# Antibody Fv design against a DUF2442 domain-containing protein

Target, from Alphaproteobacteria: MFESVIKAKHIDGYKIWLTFDDGSAGEIDLTRSLKNRGGVFRPLRNMEYFKKFKIENDTLSWNNGADLAPEFLYEMLKKETKNKTNLTKHA

Starting antibody: VH: QVQLVQSGGGLVQPGGSLRVSCAASGFNSRKSWMDWVRQAPGKGFEWVGRSRKETDGFTTEYAASVRGRFTISRHTSEDLLYLELNTVKTEDTAVYFCARLFIIYRGGGPEQVYLAIWGQGTMVTVSS VL: DIQMTQSPSSVSASVGDRVIITCRASQGINNYLAWYQQKPGRAPRLLIYDASTLESGVPSRFSGRGSGTEFTLTINSLQPEDFATYYCQQARSSPLTFGGGTKVEIK

Here is the predicted structure of the unmutated complex.
């Protein structure tokens, strides 16, 4: 079973603060994720449309049917943290 | 609605053993990182150890003061967290709390851990 | 290990008072600090994380400030339910470490 998104809050640009049902939270940046996606994801390049996200079926969703897999969002959260941690390991 | 209910504890002689239990209500504790923290009488808190979640393999870590003597384990089908105190010393006398962790991943350094939900505490007294 | 020092150790106060509690870290911890409230015989309650962010359900009379090594918890207009012991906790590095507590009691 993958972790479920229970809260989401827009921060700035394509950055969203997510809270998962396992007690994890943090910021993700969807800029790269939206860059090569077409179809129902194309309207998300409009910031006002992007900001109208909701939580549906345990994940980020938009009214036009676009959604992102919770496991994708969770791994994004962890990978960005791990990458920065590796670069700042000292003291 | 969401809570941790603890049980066990009591009086134990130095060198003895006992188990403290922590039961989750309103959430799935096997999906959460969980800590044990203790509070000696009239003192502040000392972190005791951590059990990571099921998908992390329930890996554990311990404070130096208890490593090798205490064991954290899970009952996976019952959403129970255990702390086994072995070879206890008088300085282990404390109220023991379990806690569900709130973890913040920031993408610019190590994650931050806060203790979002605490159990009510279980007294362990080590005395001859 | 990062040592956390709280002051004062106790405060006698009346309902309606403004109470300020200080927490100092032995080295820089950015804003990675939490405040907890504990009443006798009760589970502690997370009030504030990241130095200044109120946990859901916490009254706005509680506020936190600080970064680096010095942090404060402020209770504006103390209420009867606020008589408790307050603890800080650093989240910068393992092991997690806590302040010694500040007991707020009725005068």
């Amino acid at each position: 079973m993958f972790e479920s998104v229970i809260k989401a809050k827009h921060i700035d640009g394509y950055k969203i603060w997510l809270t998962f049902d396992d007690g994890s939270a943090g910021e993700i940046d969807l800029t790269r994720s939206l860059k090569n996606r077409g179809g129902v994801f194309r309207p998300l390049r409009n910031m006002e449309y992007f900001k109208k996200f909701k939580i549906e079926n345990d994940t980020l969703s938009w009214n036009n049917g676009a959604d992102l897999a919770p496991e994708f969002l969770y791994e994004m959260l962890k990978k960005e943290t791990k990458n920065k941690t590796n670069l700042t390991k000292h003291a | 609605q969401v809570q941790l209910v603890q049980s066990g504890g009591g009086l134990v002689q130095p060198g003895g053993s006992l188990r403290v239990s922590c039961a989750a209500s309103g959430f799935n504790s096997r999906k959460s990182w969980m800590d044990w923290v203790r509070q000696a009488p009239g003192k502040g808190f000392e972190w005791v150890g951590r059990s990571r979640k099921e998908t992390d393999g329930f890996t554990t870590e311990y404070a130096a003061s208890v490593r090798g003597r205490f064991t954290i384990s899970r009952h996976t089908s019952e959403d129970l967290l255990y702390l086994e105190l072995n070879t206890v010393k008088t300085e282990d006398t404390a109220v023991y709390f379990c806690a569900r962790l709130f973890i913040i991943y920031r993408g610019g350094g190590p994650e931050q851990v806060y203790l979002a939900i605490w159990g009510q505490g279980t007294m362990v007294t080590v005395s001859s | 290990d990062i040592q956390m020092t709280q002051s004062p150790s106790s405060v006698s106060a009346s309902v309606g008072d403004r109470v300020i509690i200080t927490c100092r870290a032995s080295q820089g911890i950015n804003n990675y600090l939490a405040w907890y409230q504990q009443k006798p015989g009760r589970a502690p309650r997370l009030l504030i994380y990241d130095a200044s962010t109120l946990e859901s359900g916490v009254p706005s009379r509680f506020s936190g400030r600080g970064s680096g090594t010095e942090f404060t918890l402020t209770i504006n207009s103390l209420q009867p339910e606020d008589f408790a012991t307050y603890y800080c906790q650093q989240a910068r590095s393992s092991p997690l470490t806590f302040g010694g507590g500040t007991k707020v009691e009725i005068k």

The site comprised target strands (Trp17, Gly23 to Glu27), a helical stretch (Tyr74 to Thr81) and loops (Met1 to Ser4, Asp21, Asp22, Thr88 to Ala91). H: and L: mark the antibody's heavy and light chains, and unprefixed residues belong to the target. Numbering is sequential along each chain.

All structures and binding effects here were computed, not measured. Each round was compared with the parent sequence, the best design up to that point.

## Round 1: H:Tyr105Met and H:Gly109Asp

Both changes lay in CDR-H3. The starting antibody could not be placed reliably on the target, so the old residues had no known partners. The pair scored below the parent sequence and was dropped. Placement stayed uncertain, leaving no structural explanation.

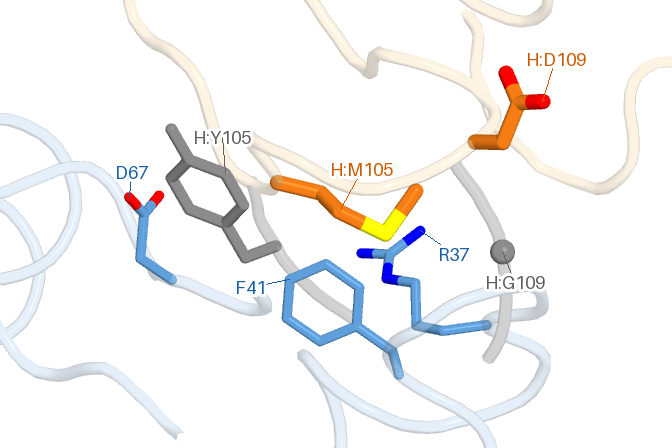
H:Tyr105Met and H:Gly109Asp near Arg37, Phe41 and Asp67, with the old binder overlaid on the new pose (old side chains gray, new orange, target blue). Each close-up shows one of several predicted models, with close polar atoms joined by dashes; the text counts only contacts that most of the models share.

## Round 2: H:Ser32Tyr and H:Leu101Trp

Large aromatics replaced CDR-H1 and CDR-H3 residues whose contacts were unknown. They were predicted to diminish binding and were discarded. Again, no dependable complex emerged.

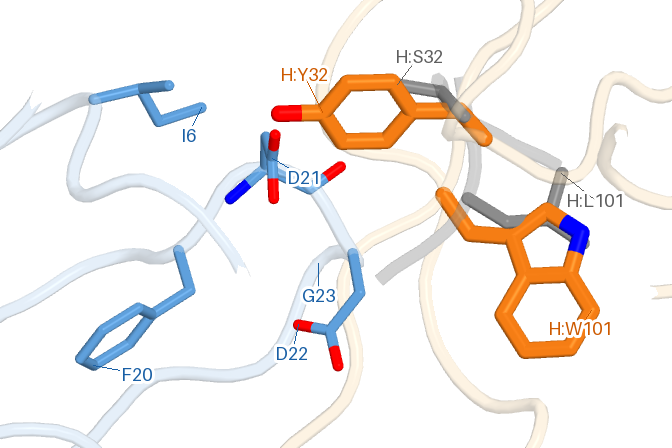
H:Ser32Tyr and H:Leu101Trp near Ile6 and Phe20 to Gly23, with the old binder overlaid on the new pose.

## Round 3: H:Ile103Ser

A branched CDR-H3 hydrophobe, with no established partners, became small and polar. The variant was inferior by the score and was not kept. Its position on the target remained unresolved.

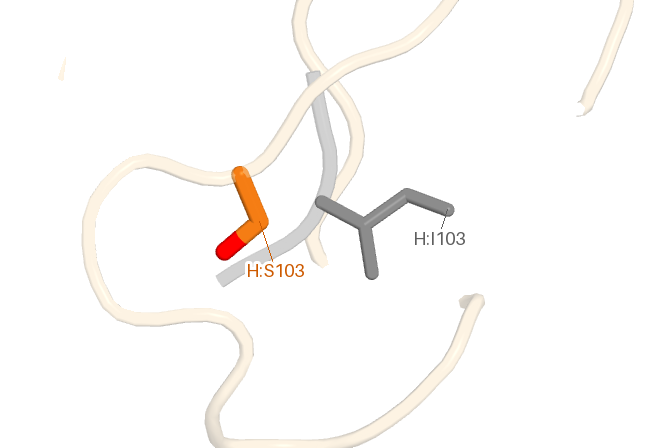
H:Ile103Ser, with the old binder overlaid on the new pose and no target residue close enough to draw.

## Round 4: H:Tyr105Phe

This change removed the hydroxyl from a tyrosine with no assignable contacts. It was predicted to boost binding greatly, and the variant became the parent sequence.

H:Phe105 rested against Ser24, Leu77 and Lys78 and hydrogen-bonded to Ala25, backbone to backbone. Leucine and the aliphatic stem of lysine plausibly suit a nonpolar ring, whereas a hydroxyl there might be buried without a partner.

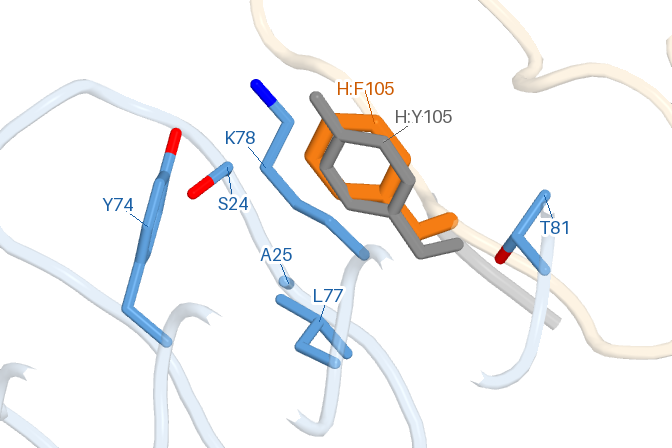
H:Tyr105Phe with Ser24, Ala25, Tyr74, Leu77, Lys78 and Thr81.

## Round 5: H:Gly108Asn and H:Glu111Pro

In CDR-H3, H:Gly108 had grazed Glu80, Thr81, Lys84 and Thr85, while H:Glu111 had no lasting partner. The pair scored above the parent sequence and was carried forward. Neither new residue engaged the target consistently. Losing a glycine and gaining a proline may have stiffened the loop, but their contributions were not separated.

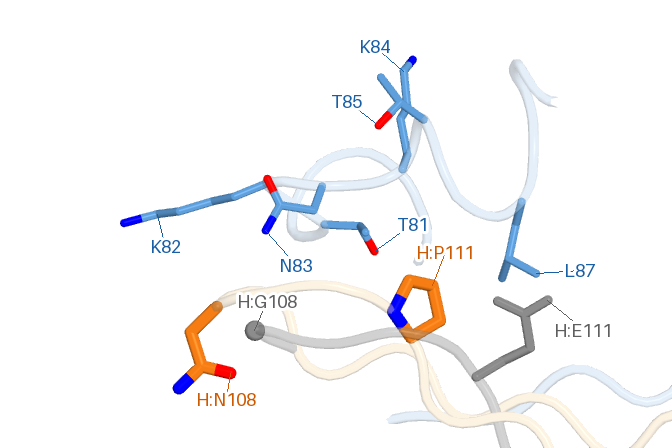
H:Gly108Asn and H:Glu111Pro near Thr81 to Thr85 and Leu87.

## Round 6: H:Pro111His and H:Val113Ala

Neither of these CDR-H3 residues had been in regular contact with the target. Replacing them proved far inferior by the score, so both were retained. The variant could no longer be placed reliably, perhaps because one or both residues had supported the loop's shape.

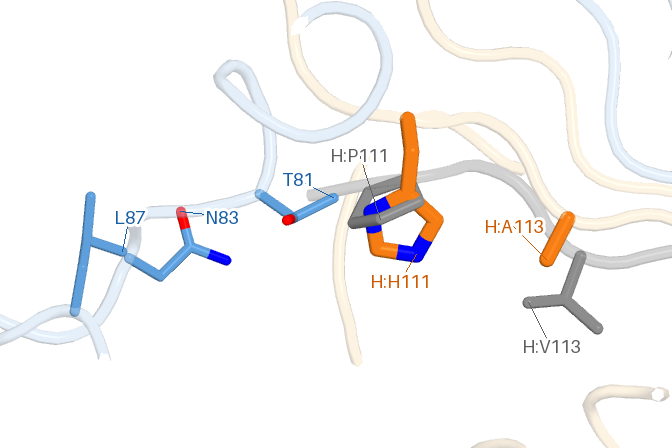
H:Pro111His and H:Val113Ala near Thr81, Asn83 and Leu87.

## Round 7: H:Ile103Leu

H:Ile103 had lain against Ser24 and formed backbone hydrogen bonds with the main chain of Gly23 and Ala25. Its isomer was predicted to diminish binding and was rejected. Leucine kept the hydrogen bonds but lost the Ser24 contact. Isoleucine's β-branch favors extended backbones and may suit this strand-like pairing better than leucine or serine.

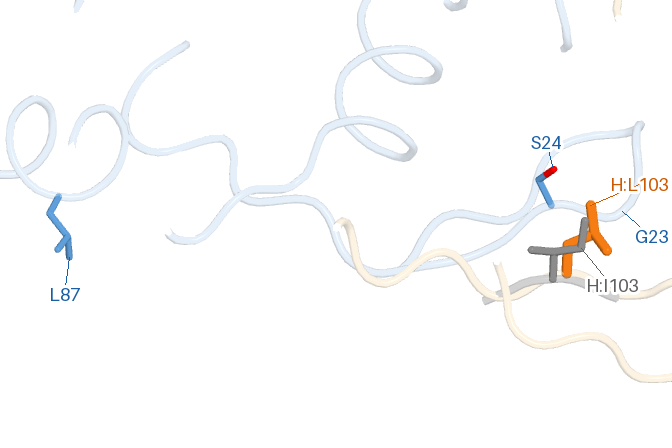
H:Ile103Leu with Gly23, Ser24 and Leu87.

## Round 8: H:Leu101Thr and L:Ser94Ala

H:Leu101 had brushed Asp22 and Gly23, and L:Ser94 in CDR-L3 had no persistent contact. Together the changes scored below the parent sequence, which stood. Threonine only skimmed Gly23, alanine found no partner, and the antibody moved, bringing H:Lys31 against Asp22. The smaller threonine may have supported CDR-H3 less well, though neither change was tested alone.

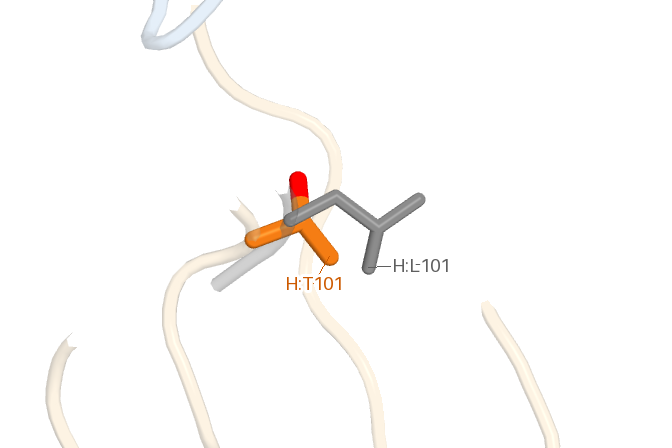
H:Leu101Thr, with no target residue close enough to draw.

## Round 9: H:Lys53Arg and H:Thr55Ser

In CDR-H2, H:Lys53 had formed salt bridges with Glu3 and Asp22, leaned on Asp22 and hydrogen-bonded to Tyr74. H:Thr55 had hydrogen-bonded to Glu3. The pair was predicted to diminish binding sharply and was dropped.

Arginine kept the Asp22 bridge and the Tyr74 bond and lay against Tyr74, but approached the like-charged Lys78. Both links to Glu3 vanished, and H:Ile103 left Ser24 as the antibody repositioned. Losing Glu3 and adding repulsion probably both mattered, although the changes were chemically conservative.

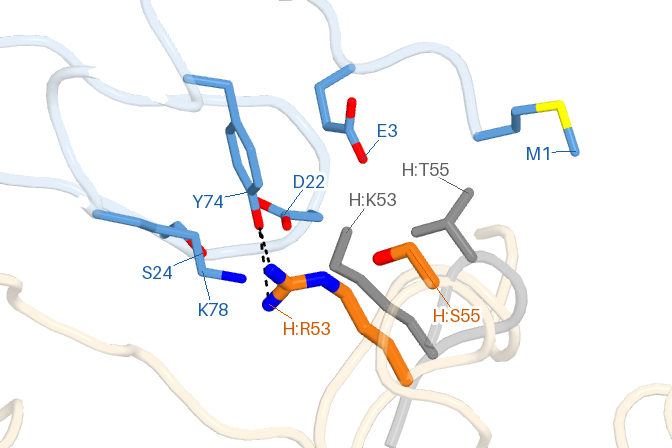
H:Lys53Arg and H:Thr55Ser with Met1, Glu3, Asp22, Ser24, Tyr74 and Lys78.

## Round 10: H:Trp33Gln

This CDR-H1 tryptophan had made only slight contact with Asp22. Glutamine scored far below it and was not adopted. The light contact remained, but the binding geometry altered, loosening H:Lys53 from Asp22 and H:Ile103 from Ser24. Glutamine may have removed supporting bulk without adding a compensating interaction.

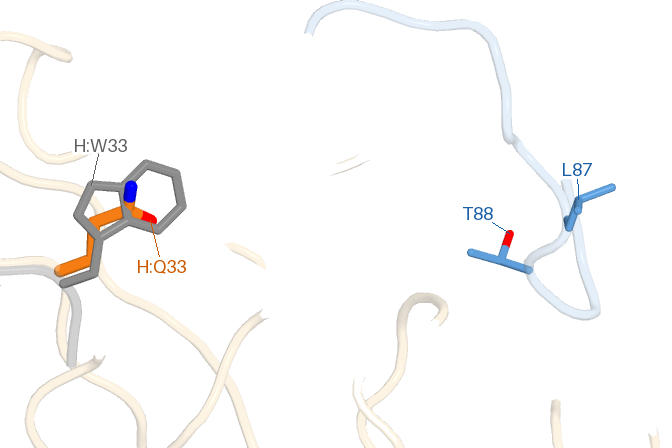
H:Trp33Gln with Leu87 and Thr88.

## Round 11: H:Ser32Pro and H:Leu101Phe

H:Ser32 had lightly touched Asp21 and Asp22, and H:Leu101 had done the same with Asp22 and Gly23. By the score, the double change was far inferior, and it was discarded. No reliable placement survived. Proline could have distorted CDR-H1, or phenylalanine could have crowded the interface.

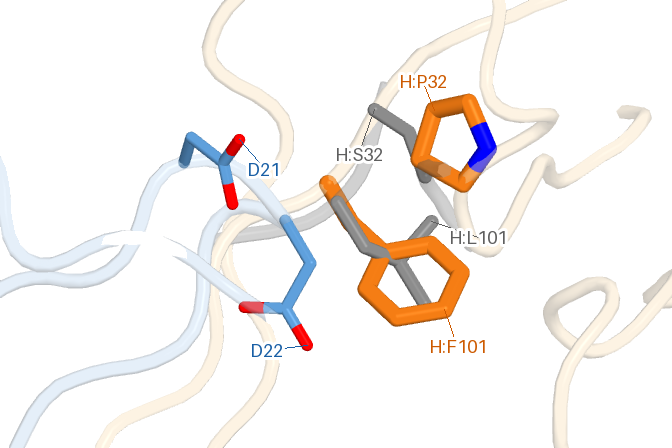
H:Ser32Pro and H:Leu101Phe, laid onto the earlier design's pose near Asp21 and Asp22.

## Round 12: H:Gly107Gln

This CDR-H3 glycine had skirted Glu80 and Thr81. Glutamine was predicted to boost binding and entered the parent sequence. It made only glancing contact with Lys79, while close packing was lost between H:Lys53 and Asp22 and between H:Ile103 and Ser24. The contacts did not explain the gain.

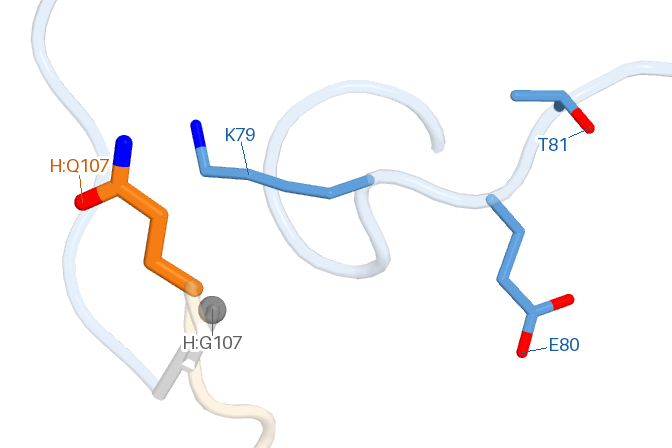
H:Gly107Gln with Lys79, Glu80 and Thr81.

## Round 13: H:Phe105Asp

H:Phe105 had nestled against Ser24, Leu77 and Lys78, its backbone bonded to Ala25. Aspartate scored far below the parent sequence and was rejected. The complex became uncertain. Despite the nearby lysine, this spot apparently called for a nonpolar ring rather than a negative charge.

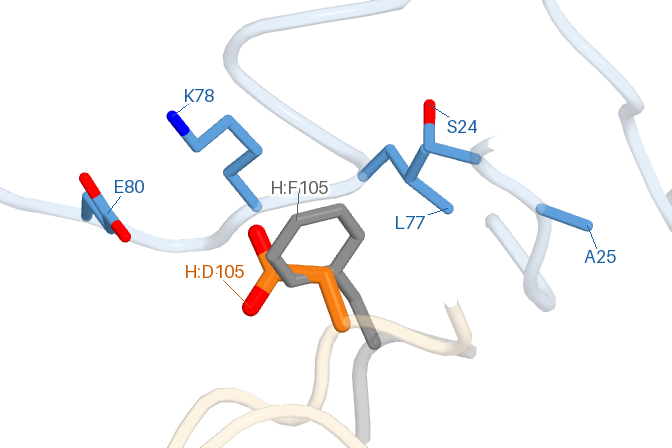
H:Phe105Asp, laid onto the earlier design's pose near Ser24, Ala25, Leu77, Lys78 and Glu80.

## Round 14: H:Trp33Arg and H:Asp56Glu

By now H:Trp33 sat against Asp22, while H:Asp56 in CDR-H2 had no regular partner. The pair was superior by the score and was carried forward.

H:Arg33 formed a salt bridge with Asp22 and a hydrogen bond with Ser24, though it lay near the positive Lys78, which H:Glu56 just reached. H:Arg50 and H:Arg52 gained hydrogen bonds to the backbones of His90 and Ala91, respectively, and H:Ile103 met Ala91. Better charge complementarity was a plausible reason, but neither change was made alone.

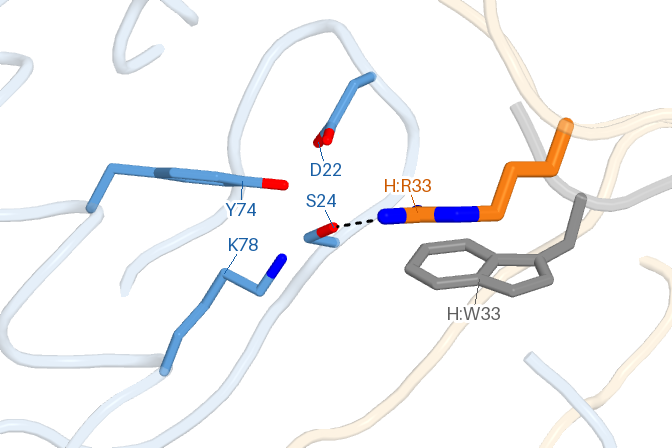
H:Trp33Arg with Asp22, Ser24, Tyr74 and Lys78.

## Round 15: H:Arg33Asn

H:Arg33 had bonded to Asp22 and Ser24 while lying close to Lys78. Asparagine was predicted to diminish binding, so arginine stayed. The shorter, neutral side chain merely grazed Asp22, and H:Arg52 and H:Ile103 lost Ala91. New contacts, H:Lys31 with Asp21 and H:Thr55 with Glu3, apparently did not compensate. Arginine's reach and charge seemed to outweigh any repulsion from Lys78.

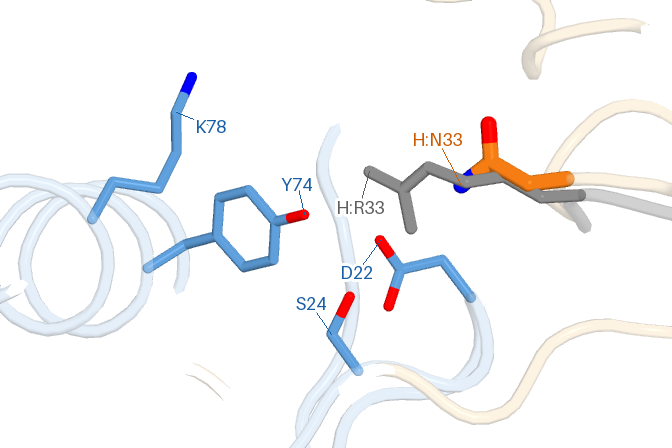
H:Arg33Asn with Asp22, Ser24, Tyr74 and Lys78.

## Round 16: H:Phe102Glu

H:Phe102 in CDR-H3 had covered Ala25. The glutamate variant scored far below the parent sequence and was dropped. Glutamate only brushed Gly23. H:Arg106 gained a backbone hydrogen bond with Thr81, but the bonds from H:Arg33 to Ser24, H:Arg50 to His90 and H:Arg52 to Ala91 disappeared. A carboxylate was probably a poor cover for alanine's methyl group, especially near an acidic loop.

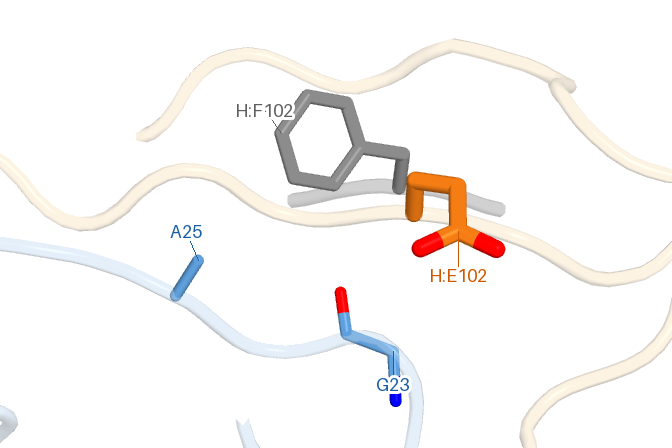
H:Phe102Glu with Gly23 and Ala25.

## Final design

The best design came from round 14 and carried H:Trp33Arg, H:Asp56Glu, H:Tyr105Phe, H:Gly107Gln, H:Gly108Asn and H:Glu111Pro. It scored far above the start, with a confidently predicted interface.

Final sequence: VH: QVQLVQSGGGLVQPGGSLRVSCAASGFNSRKSRMDWVRQAPGKGFEWVGRSRKETEGFTTEYAASVRGRFTISRHTSEDLLYLELNTVKTEDTAVYFCARLFIIFRQNGPPQVYLAIWGQGTMVTVSS VL: DIQMTQSPSSVSASVGDRVIITCRASQGINNYLAWYQQKPGRAPRLLIYDASTLESGVPSRFSGRGSGTEFTLTINSLQPEDFATYYCQQARSSPLTFGGGTKVEIK

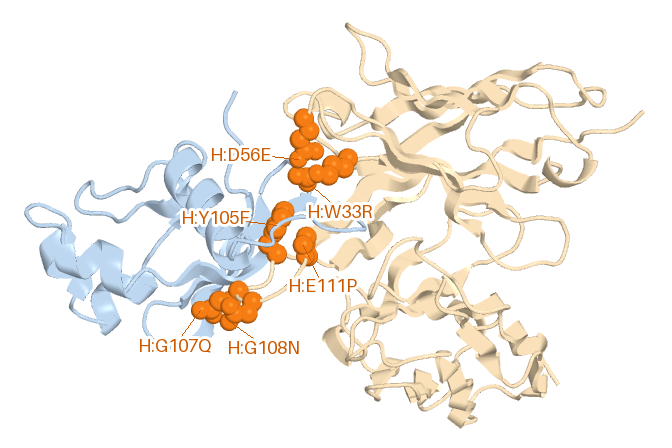
The final complex, with the target pale blue, the binder pale orange and side chains that differ from the start as orange spheres.

## What the predictions favored

The predictions favored a hydrophobic CDR-H3 segment paired with the target's Gly23 to Ala25 strand through the backbones of H:Ile103 and H:Phe105. H:Phe105 set a nonpolar ring against Ser24, Leu77, Lys78 and Thr81, H:Phe102 covered Ala25, β-branched H:Ile103 met Ala91, and H:Ile104 touched Trp17.

Long, positive side chains suited the neighboring acidic patch: H:Lys31 at Asp21, H:Arg33 at Asp22, and H:Lys53 bridging Glu3 and Asp22. H:Arg100, H:Arg50 and H:Arg52 added hydrogen bonds to the target backbone.

The predictions argued against acids at H:102 or H:105, tyrosine at H:105, serine or leucine at H:103, and neutral amides at H:33. Paired changes also counseled caution about replacing H:Lys53 with H:Thr55, H:Pro111 with H:Val113, or H:Ser32 with H:Leu101, even where direct contact was slight or absent.